# Editing a minibinder against a plant MD-2-related protein

The target was an MD-2-related lipid-recognition domain-containing protein from flowering plants (Mesangiospermae), possibly just one domain of it.

Target sequence: MLVLLLLSSGSTATAVEYCNKGRDYPVKVSGVDIVPDPVVRGEPATFKISAFTDKNIATGKLVIDVAYFFFHVHQETHNLCDETSCPVTGEFVLTSKQTLPSYTPPGSYTLTMKLLGDRNKELTCISFGFSIGFATTNAII

Starting binder, 66 residues: MTYEELQEKGRAIMDKNPDELFEIFVEMMKQKDPEMAAKYTREELRAMFEFGMQMEREYQRRQEQQ

Predicted structure:
């Protein structure tokens, strides 16, 4: 009956992979929460990325790339310290708000997030999938 | 080939043979979303591919304006 808490959990549902699986990144990502899920084209979507580092990160850039298979859909760059309090150490959350164009086809997309530190040093790079669907459908599919 | 290897190959030939590129797109969809790959006809998959081509051209145009 009250299954809203289960549907809203978002905890381990999103599979996150590091871009270079053999590399020991200074920033570790523990999870991603996506709201809404599926993402609605033309409307804001919030991606919350939970992370940890034992380093002290005073500055950086957050590069967000959205892909449709091998096609580039969208890219944004943000100052890390505009998205969270700097300096960063320990546990922190990165929040990315993205609005995809209303002409974006429905289906499966890949978001890649790079966190670049001083002199563009790659502190972490993750990718995860998300879906775009039609907002109005009762999609009995 | 892995999904990532197919993605790299697709990007390397983006401006070349569109029929080969489309076959890579179909293979990537089969690996990532086999239900969607089975649900749609090849004509419908081609339409999705052509939308992707339009998005790539627009992305490159925006990059040139920076």
């Amino acid at each position: 009956m009250l299954v809203l808490l289960l549907l809203s959990s978002g905890s381990t549902a999103t599979a996150v992979e590091y871009c270079n699986k053999g590399r020991d990144y200074p920033v570790k990502v523990s999870g991603v929460d996506i709201v809404p899920d599926p993402v609605v084209r033309g409307e804001p979507a919030t991606f919350k990325i939970s992370a940890f580092t034992d380093k002290n990160i005073a500055t950086g850039k957050l590069v967000i790339d959205v892909a449709y298979f091998f096609f580039h859909v969208h890219q944004e760059t943000h100052n890390l310290c505009d998205e969270t309090s700097c300096p960063v150490t320990g546990e922190f959350v990165l929040t990315s708000k993205q609005t995809l164009p209303s002409y974006t086809p429905p289906g499966s997309y890949t978001l890649t997030m790079k966190l670049l530190g001083d002199r563009n040093k790659e502190l972490t790079c993750i990718s995860f999938g998300f879906s775009i669907g039609f907002a109005t459908t009762n999609a009995i599919i | 080939m892995t999904y990532e290897e197919l993605q790299e190959k697709g990007r390397a030939i983006m401006d070349k043979n569109p029929d080969e590129l489309f076959e890579i797109f179909v293979e990537m969809m089969k690996q990532k979303d086999p239900e969607m790959a089975a649900k749609y006809t090849r004509e419908e998959l081609r339409a999705m591919f052509e939308f992707g081509m339009q998005m790539e051209r627009e992305y490159q145009r925006r990059q040139e304006q920076q």

The site centered on an aromatic stretch of the target, where Y68, F71, H72 and V73 lay in strands and F69 and F70 in the loop between them. It also took in loop residues Y103 to P106 and F134. Below, residues numbered 65 or higher are the target's, and the others are the binder's.

All structures and binding effects were computed with a model, not measured.

## M55T/Y59S

In the binder's fourth helix, M55 rested against the target's V73, and Y59 against H72 and Q75. The predicted effect of M55T/Y59S on binding was detrimental. T55 still reached V73, but S59 only grazed its partners, and E56 lost a hydrogen bond to H72. Serine was probably too small to replace the ring.

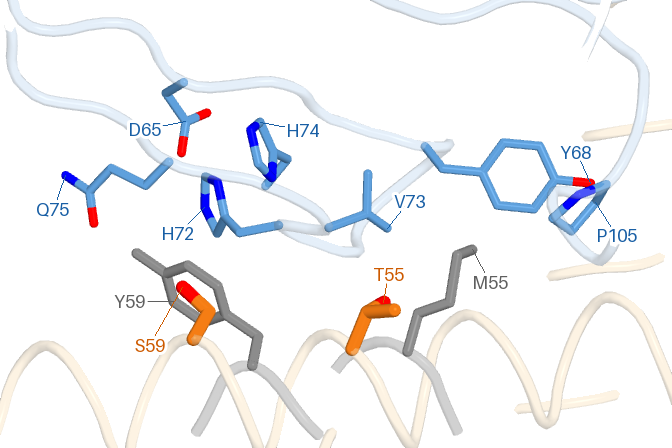
M55T/Y59S, with old side chains gray, new ones orange and target residues, including H72, V73 and Q75, blue. Each close-up shows one of several predicted models, with close polar atoms joined by dashes; the text goes by what most predictions agree on, which may be fewer bonds.

## F49R/G52L

Also in helix 4, F49 contacted F70 and F71, while G52 just brushed F71. In this model, F49R/G52L appeared to leave the binder worse at binding. R49 hardly reached F71, and L52 met Y68 and F71. Either charge beside the aromatic rings or bulk replacing glycine could have been responsible.

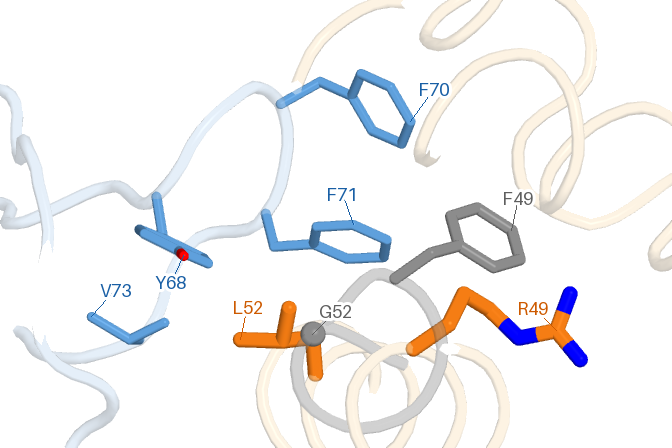
F49R/G52L with target Y68, F70, F71 and V73.

## F25L/E58P

F25 in helix 2 touched every residue from Y68 to F71, whereas E58 in helix 4 had no steady partner. The computed verdict on F25L/E58P was a large loss. The binder could no longer be placed reliably. Proline may have disrupted its helix, and leucine may have covered the aromatic loop poorly.

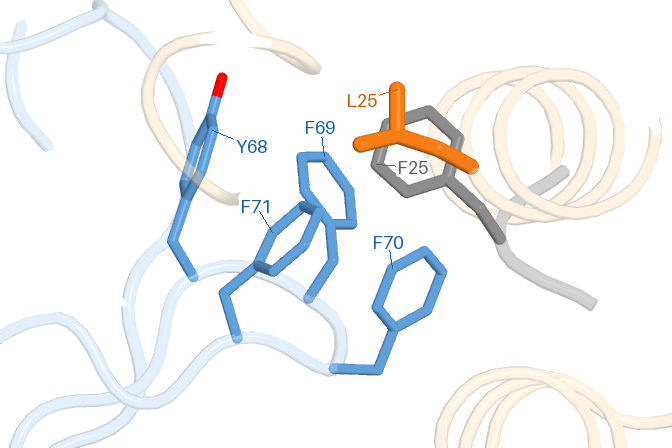
F25L with target Y68 to F71.

## M14Y/I24Y

M14, in a binder loop, lay against F70 and F71, and I24 in helix 2 against F70. With M14Y/I24Y, the modelled association seemed to hold. Y14 made no lasting contact and Y24 only skimmed F70, so the contacts did not explain this tolerance.

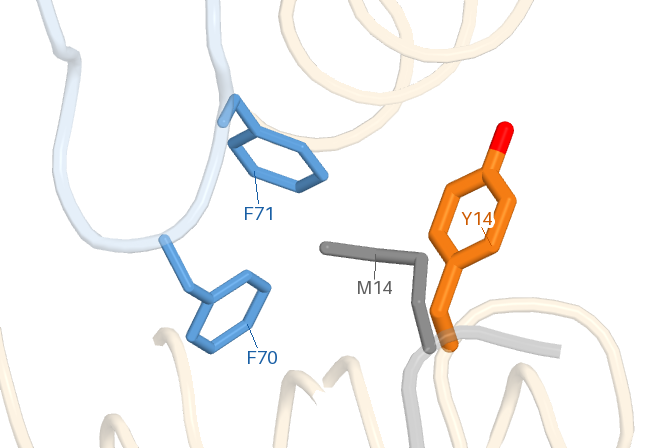
M14Y with target F70 and F71.

## F25Y/G52V

This variant added a hydroxyl to F25, which spanned Y68 to F71, and a side chain to G52, near F71. Predicted affinity went down. Y25 hydrogen-bonded to Y68 but left F71, while V52 pressed against Y68, F71 and P105. Filling the space beside glycine may have disturbed the fit.

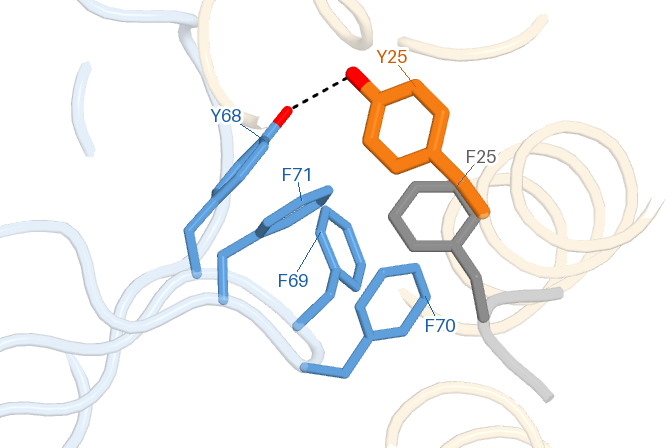
F25Y with target Y68 to F71.

## R11Y/M29L

R11 in helix 1 leaned on F70 and hydrogen-bonded to its backbone, and M29 in helix 2 touched F69. The computed effect of R11Y/M29L was unfavorable. Both replacements kept their packing partners, leaving the vanished backbone hydrogen bond as the likeliest cause.

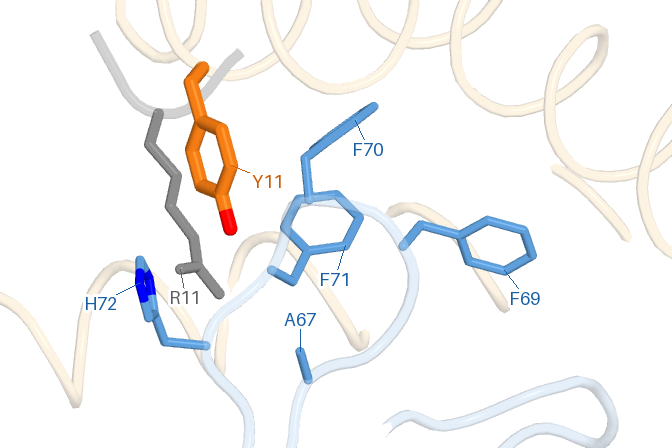
R11Y with target F69 to H72.

## Q7T/G52N

Q7 in helix 1 touched F70 and hydrogen-bonded to the F69 backbone, while G52 sat near F71. Q7T/G52N appeared to weaken binding in the model. T7 lost that bond, N52 contacted Y68 and F71, and F25 and M55 parted from Y68 and V73, respectively. Three different replacements for G52 had now accompanied losses, suggesting a tight space, though none was tested alone.

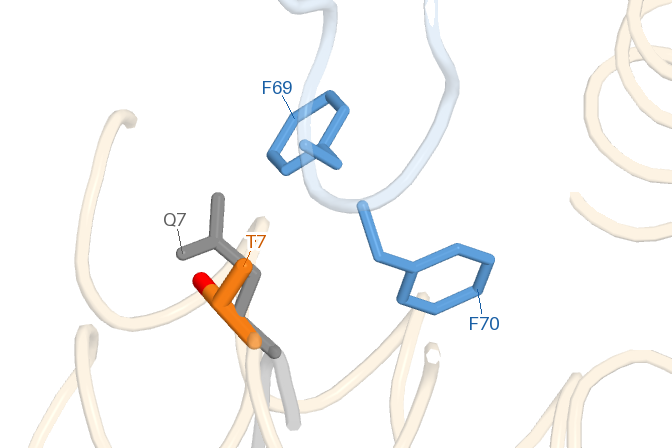
Q7T with target F69 and F70.

## Y3M/F49V

Y3 in helix 1 rested on F69, and F49 on F70 and F71. For Y3M/F49V, the predicted verdict was neutral. Both positions largely let go of the target, but the binder's F51 picked up Y68 and T104, perhaps compensating.

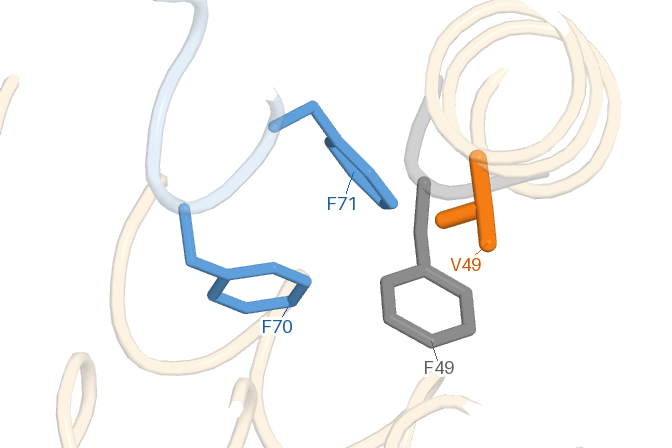
F49V with target F70 and F71.

## M14D/Y59S

These edits replaced M14, beside F70 and F71, and Y59, beside H72 and Q75. Predicted affinity fell sharply. Neither new residue kept a steady contact, and the binder sat differently on the target. Since tyrosine at 14 had also lost contact without evident cost, aspartate's charge near the rings, the missing Y59 ring, or both probably mattered.

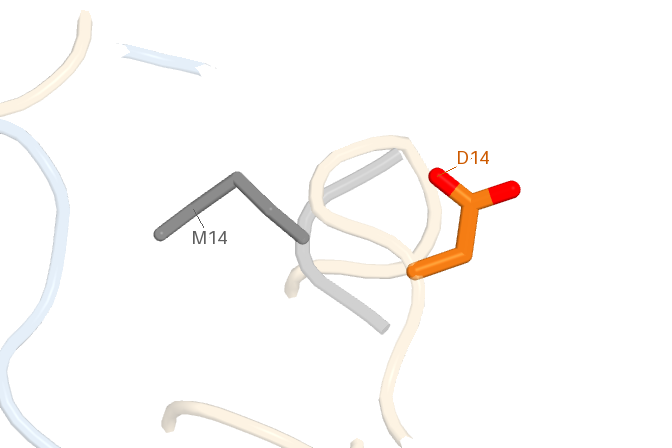
M14D, with the old binder laid onto the new pose and no target residue close enough to draw.

## Q7K/M14I

Q7 bonded to the F69 backbone and touched F70, while M14 covered F70 and F71. The predicted effect of Q7K/M14I was favorable, and this variant became the running best. K7 gave up the bond but stayed on F70, and I14 retained both rings. Elsewhere, R11 gained a hydrogen bond to H72 and F51 reached Y68. Isoleucine may have offered a firmer hydrophobic surface than flexible methionine, although the two edits could not be separated.

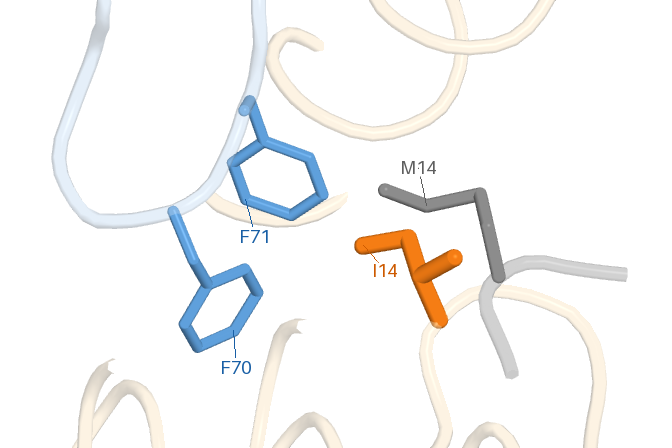
M14I with target F70 and F71.

## K39R/F51W

K39 in helix 3 lightly brushed F134 and T136, and F51 in helix 4 lay against Y68, Y103 and P105. In this model, K39R/F51W appeared to improve binding, and both edits joined the running best. R39 settled against F134, while W51 kept the old partners and added V73 and I141. The larger ring plausibly bridged the strands and neighboring loop better, but arginine could also have contributed.

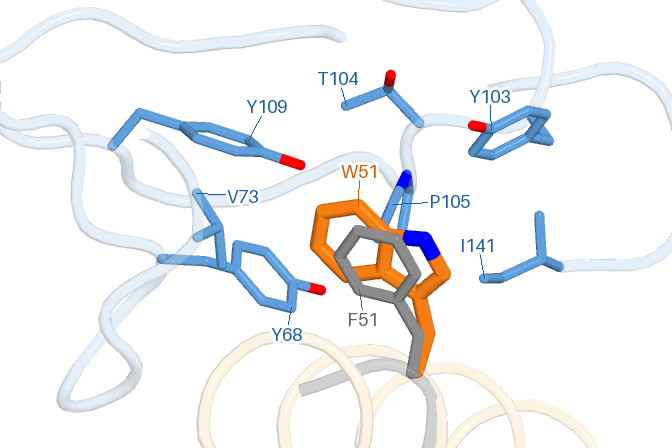
F51W with target residues including Y68, V73, Y103, P105 and I141.

## K32R/E56G

K32 in helix 2 touched S108, and E56 in helix 4 hydrogen-bonded to the backbone and side chain of H72. With K32R/E56G, the predicted association seemed unchanged. Both positions nearly lost contact, possibly offset by new packing from L21 and F49 and a hydrogen bond from Y59 to the target's D65.

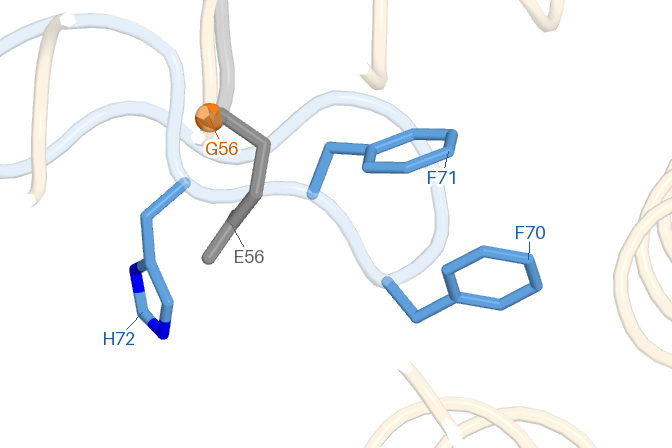
E56G with target F70, F71 and H72.

## L21E/F49Y

L21 in helix 2 met F70, and F49 now met only F71. Predicted affinity for L21E/F49Y stayed about the same. Y49 preserved the ring contact, while E21 scarcely reached F70. Position 21 may have been peripheral enough to let a charge face water.

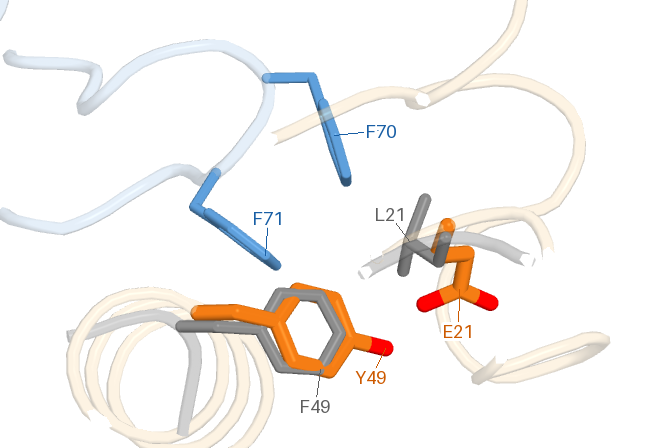
L21E/F49Y with target F70 and F71.

## F25Y/E56D

F25 still spanned Y68 to F71, and E56 was bonded to H72. The computed effect of F25Y/E56D was neutral. Y25 again traded F71 for a hydrogen bond to Y68, and the shorter D56 held the backbone of H72 but lost the bond to its side chain. This tolerance of Y25 pointed toward G52V in the earlier loss, though the surrounding design had changed.

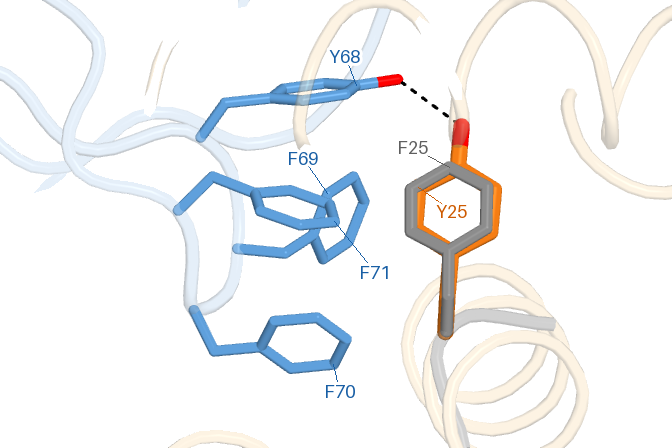
F25Y with target Y68, F69, F70 and F71.

## Y40L/E58R

Y40, in a binder loop, lay on P106 and F134, while E58 had no regular partner. In the model, Y40L/E58R appeared to leave binding no better or worse. Neither replacement steadily engaged the target, and R11 and E56 each lost a bond to H72. A new hydrogen bond from K7 to T110 may have balanced this.

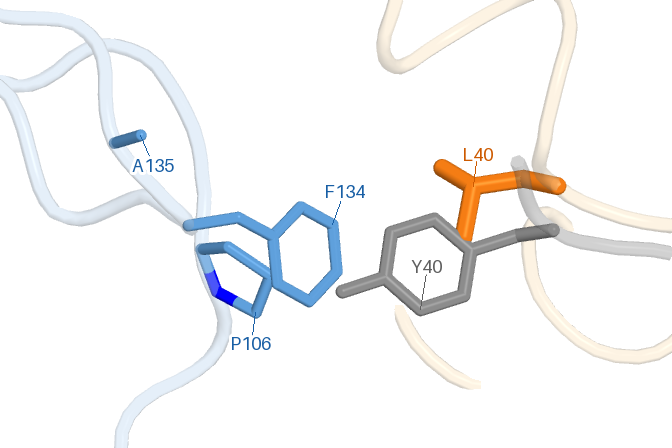
Y40L with target P106, F134 and A135.

## R39M/Y40F

R39 and Y40 both touched F134, and Y40 also reached P106. The predicted verdict on R39M/Y40F was neutral. Those contacts survived and M39 added N138, suggesting that this patch needed neither the charge nor the hydroxyl.

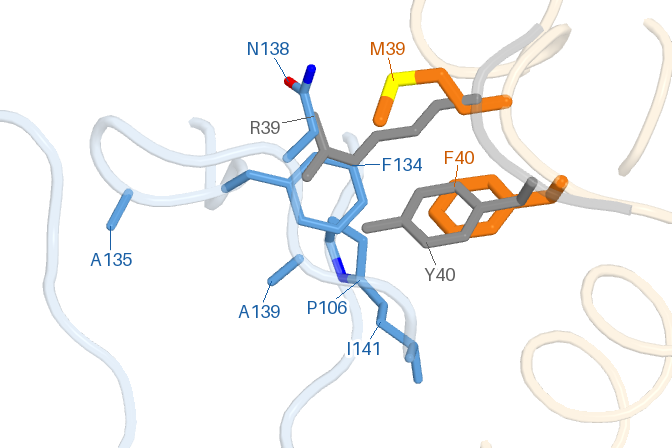
R39M/Y40F with target residues including P106, F134 and N138.

## M55H/R57K

In helix 4, M55 rested on V73, and R57 made no stable contact. With M55H/R57K, the modelled association seemed to improve, giving a new running best. H55 stayed on V73 and K57 remained unengaged. E56 gained packing against F71, while it and R11 lost their bonds to the H72 side chain. These contacts offered no clear explanation for the gain.

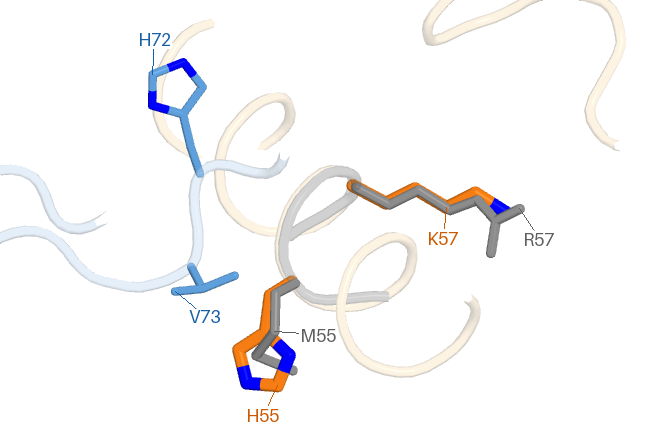
M55H/R57K with target H72 and V73.

## What this target wants from a binder

The best design overall carried Q7K/M14I/K39R/F51W/M55H/R57K. It was predicted to bind far better than the start, with a confidently modelled interface.

Final sequence: MTYEELKEKGRAIIDKNPDELFEIFVEMMKQKDPEMAARYTREELRAMFEWGMQHEKEYQRRQEQQ

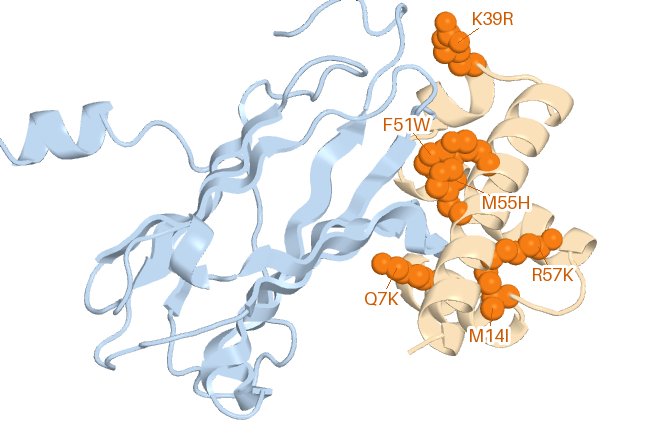
The final complex, with the target pale blue, the binder pale orange and side chains that differ from the start as orange spheres.

The predictions favored a hydrophobic cradle around the target's F69, F70 and F71, built from an aromatic ring at binder position 25 and nonpolar residues such as I14, M28, M29 and M53. Beside it, they favored arginine at 11, bonded to the F70 backbone. Along helix 4, the preferred design placed a large aromatic at 51 across Y68, V73 and P105, histidine at 55 on V73, and tyrosine at 59 against H72 and Q75. A long side chain at 39 reached F134. Positions 21, 40, 49 and 56 accepted some substitutions.

Because edits came in pairs, individual preferences remain inferences. With that caution, the predictions argued against enlarging G52, shrinking Y59 to serine, giving up the R11 backbone bond, placing aspartate at 14 or arginine at 49, and combining loss of the ring at 25 with a proline in helix 4.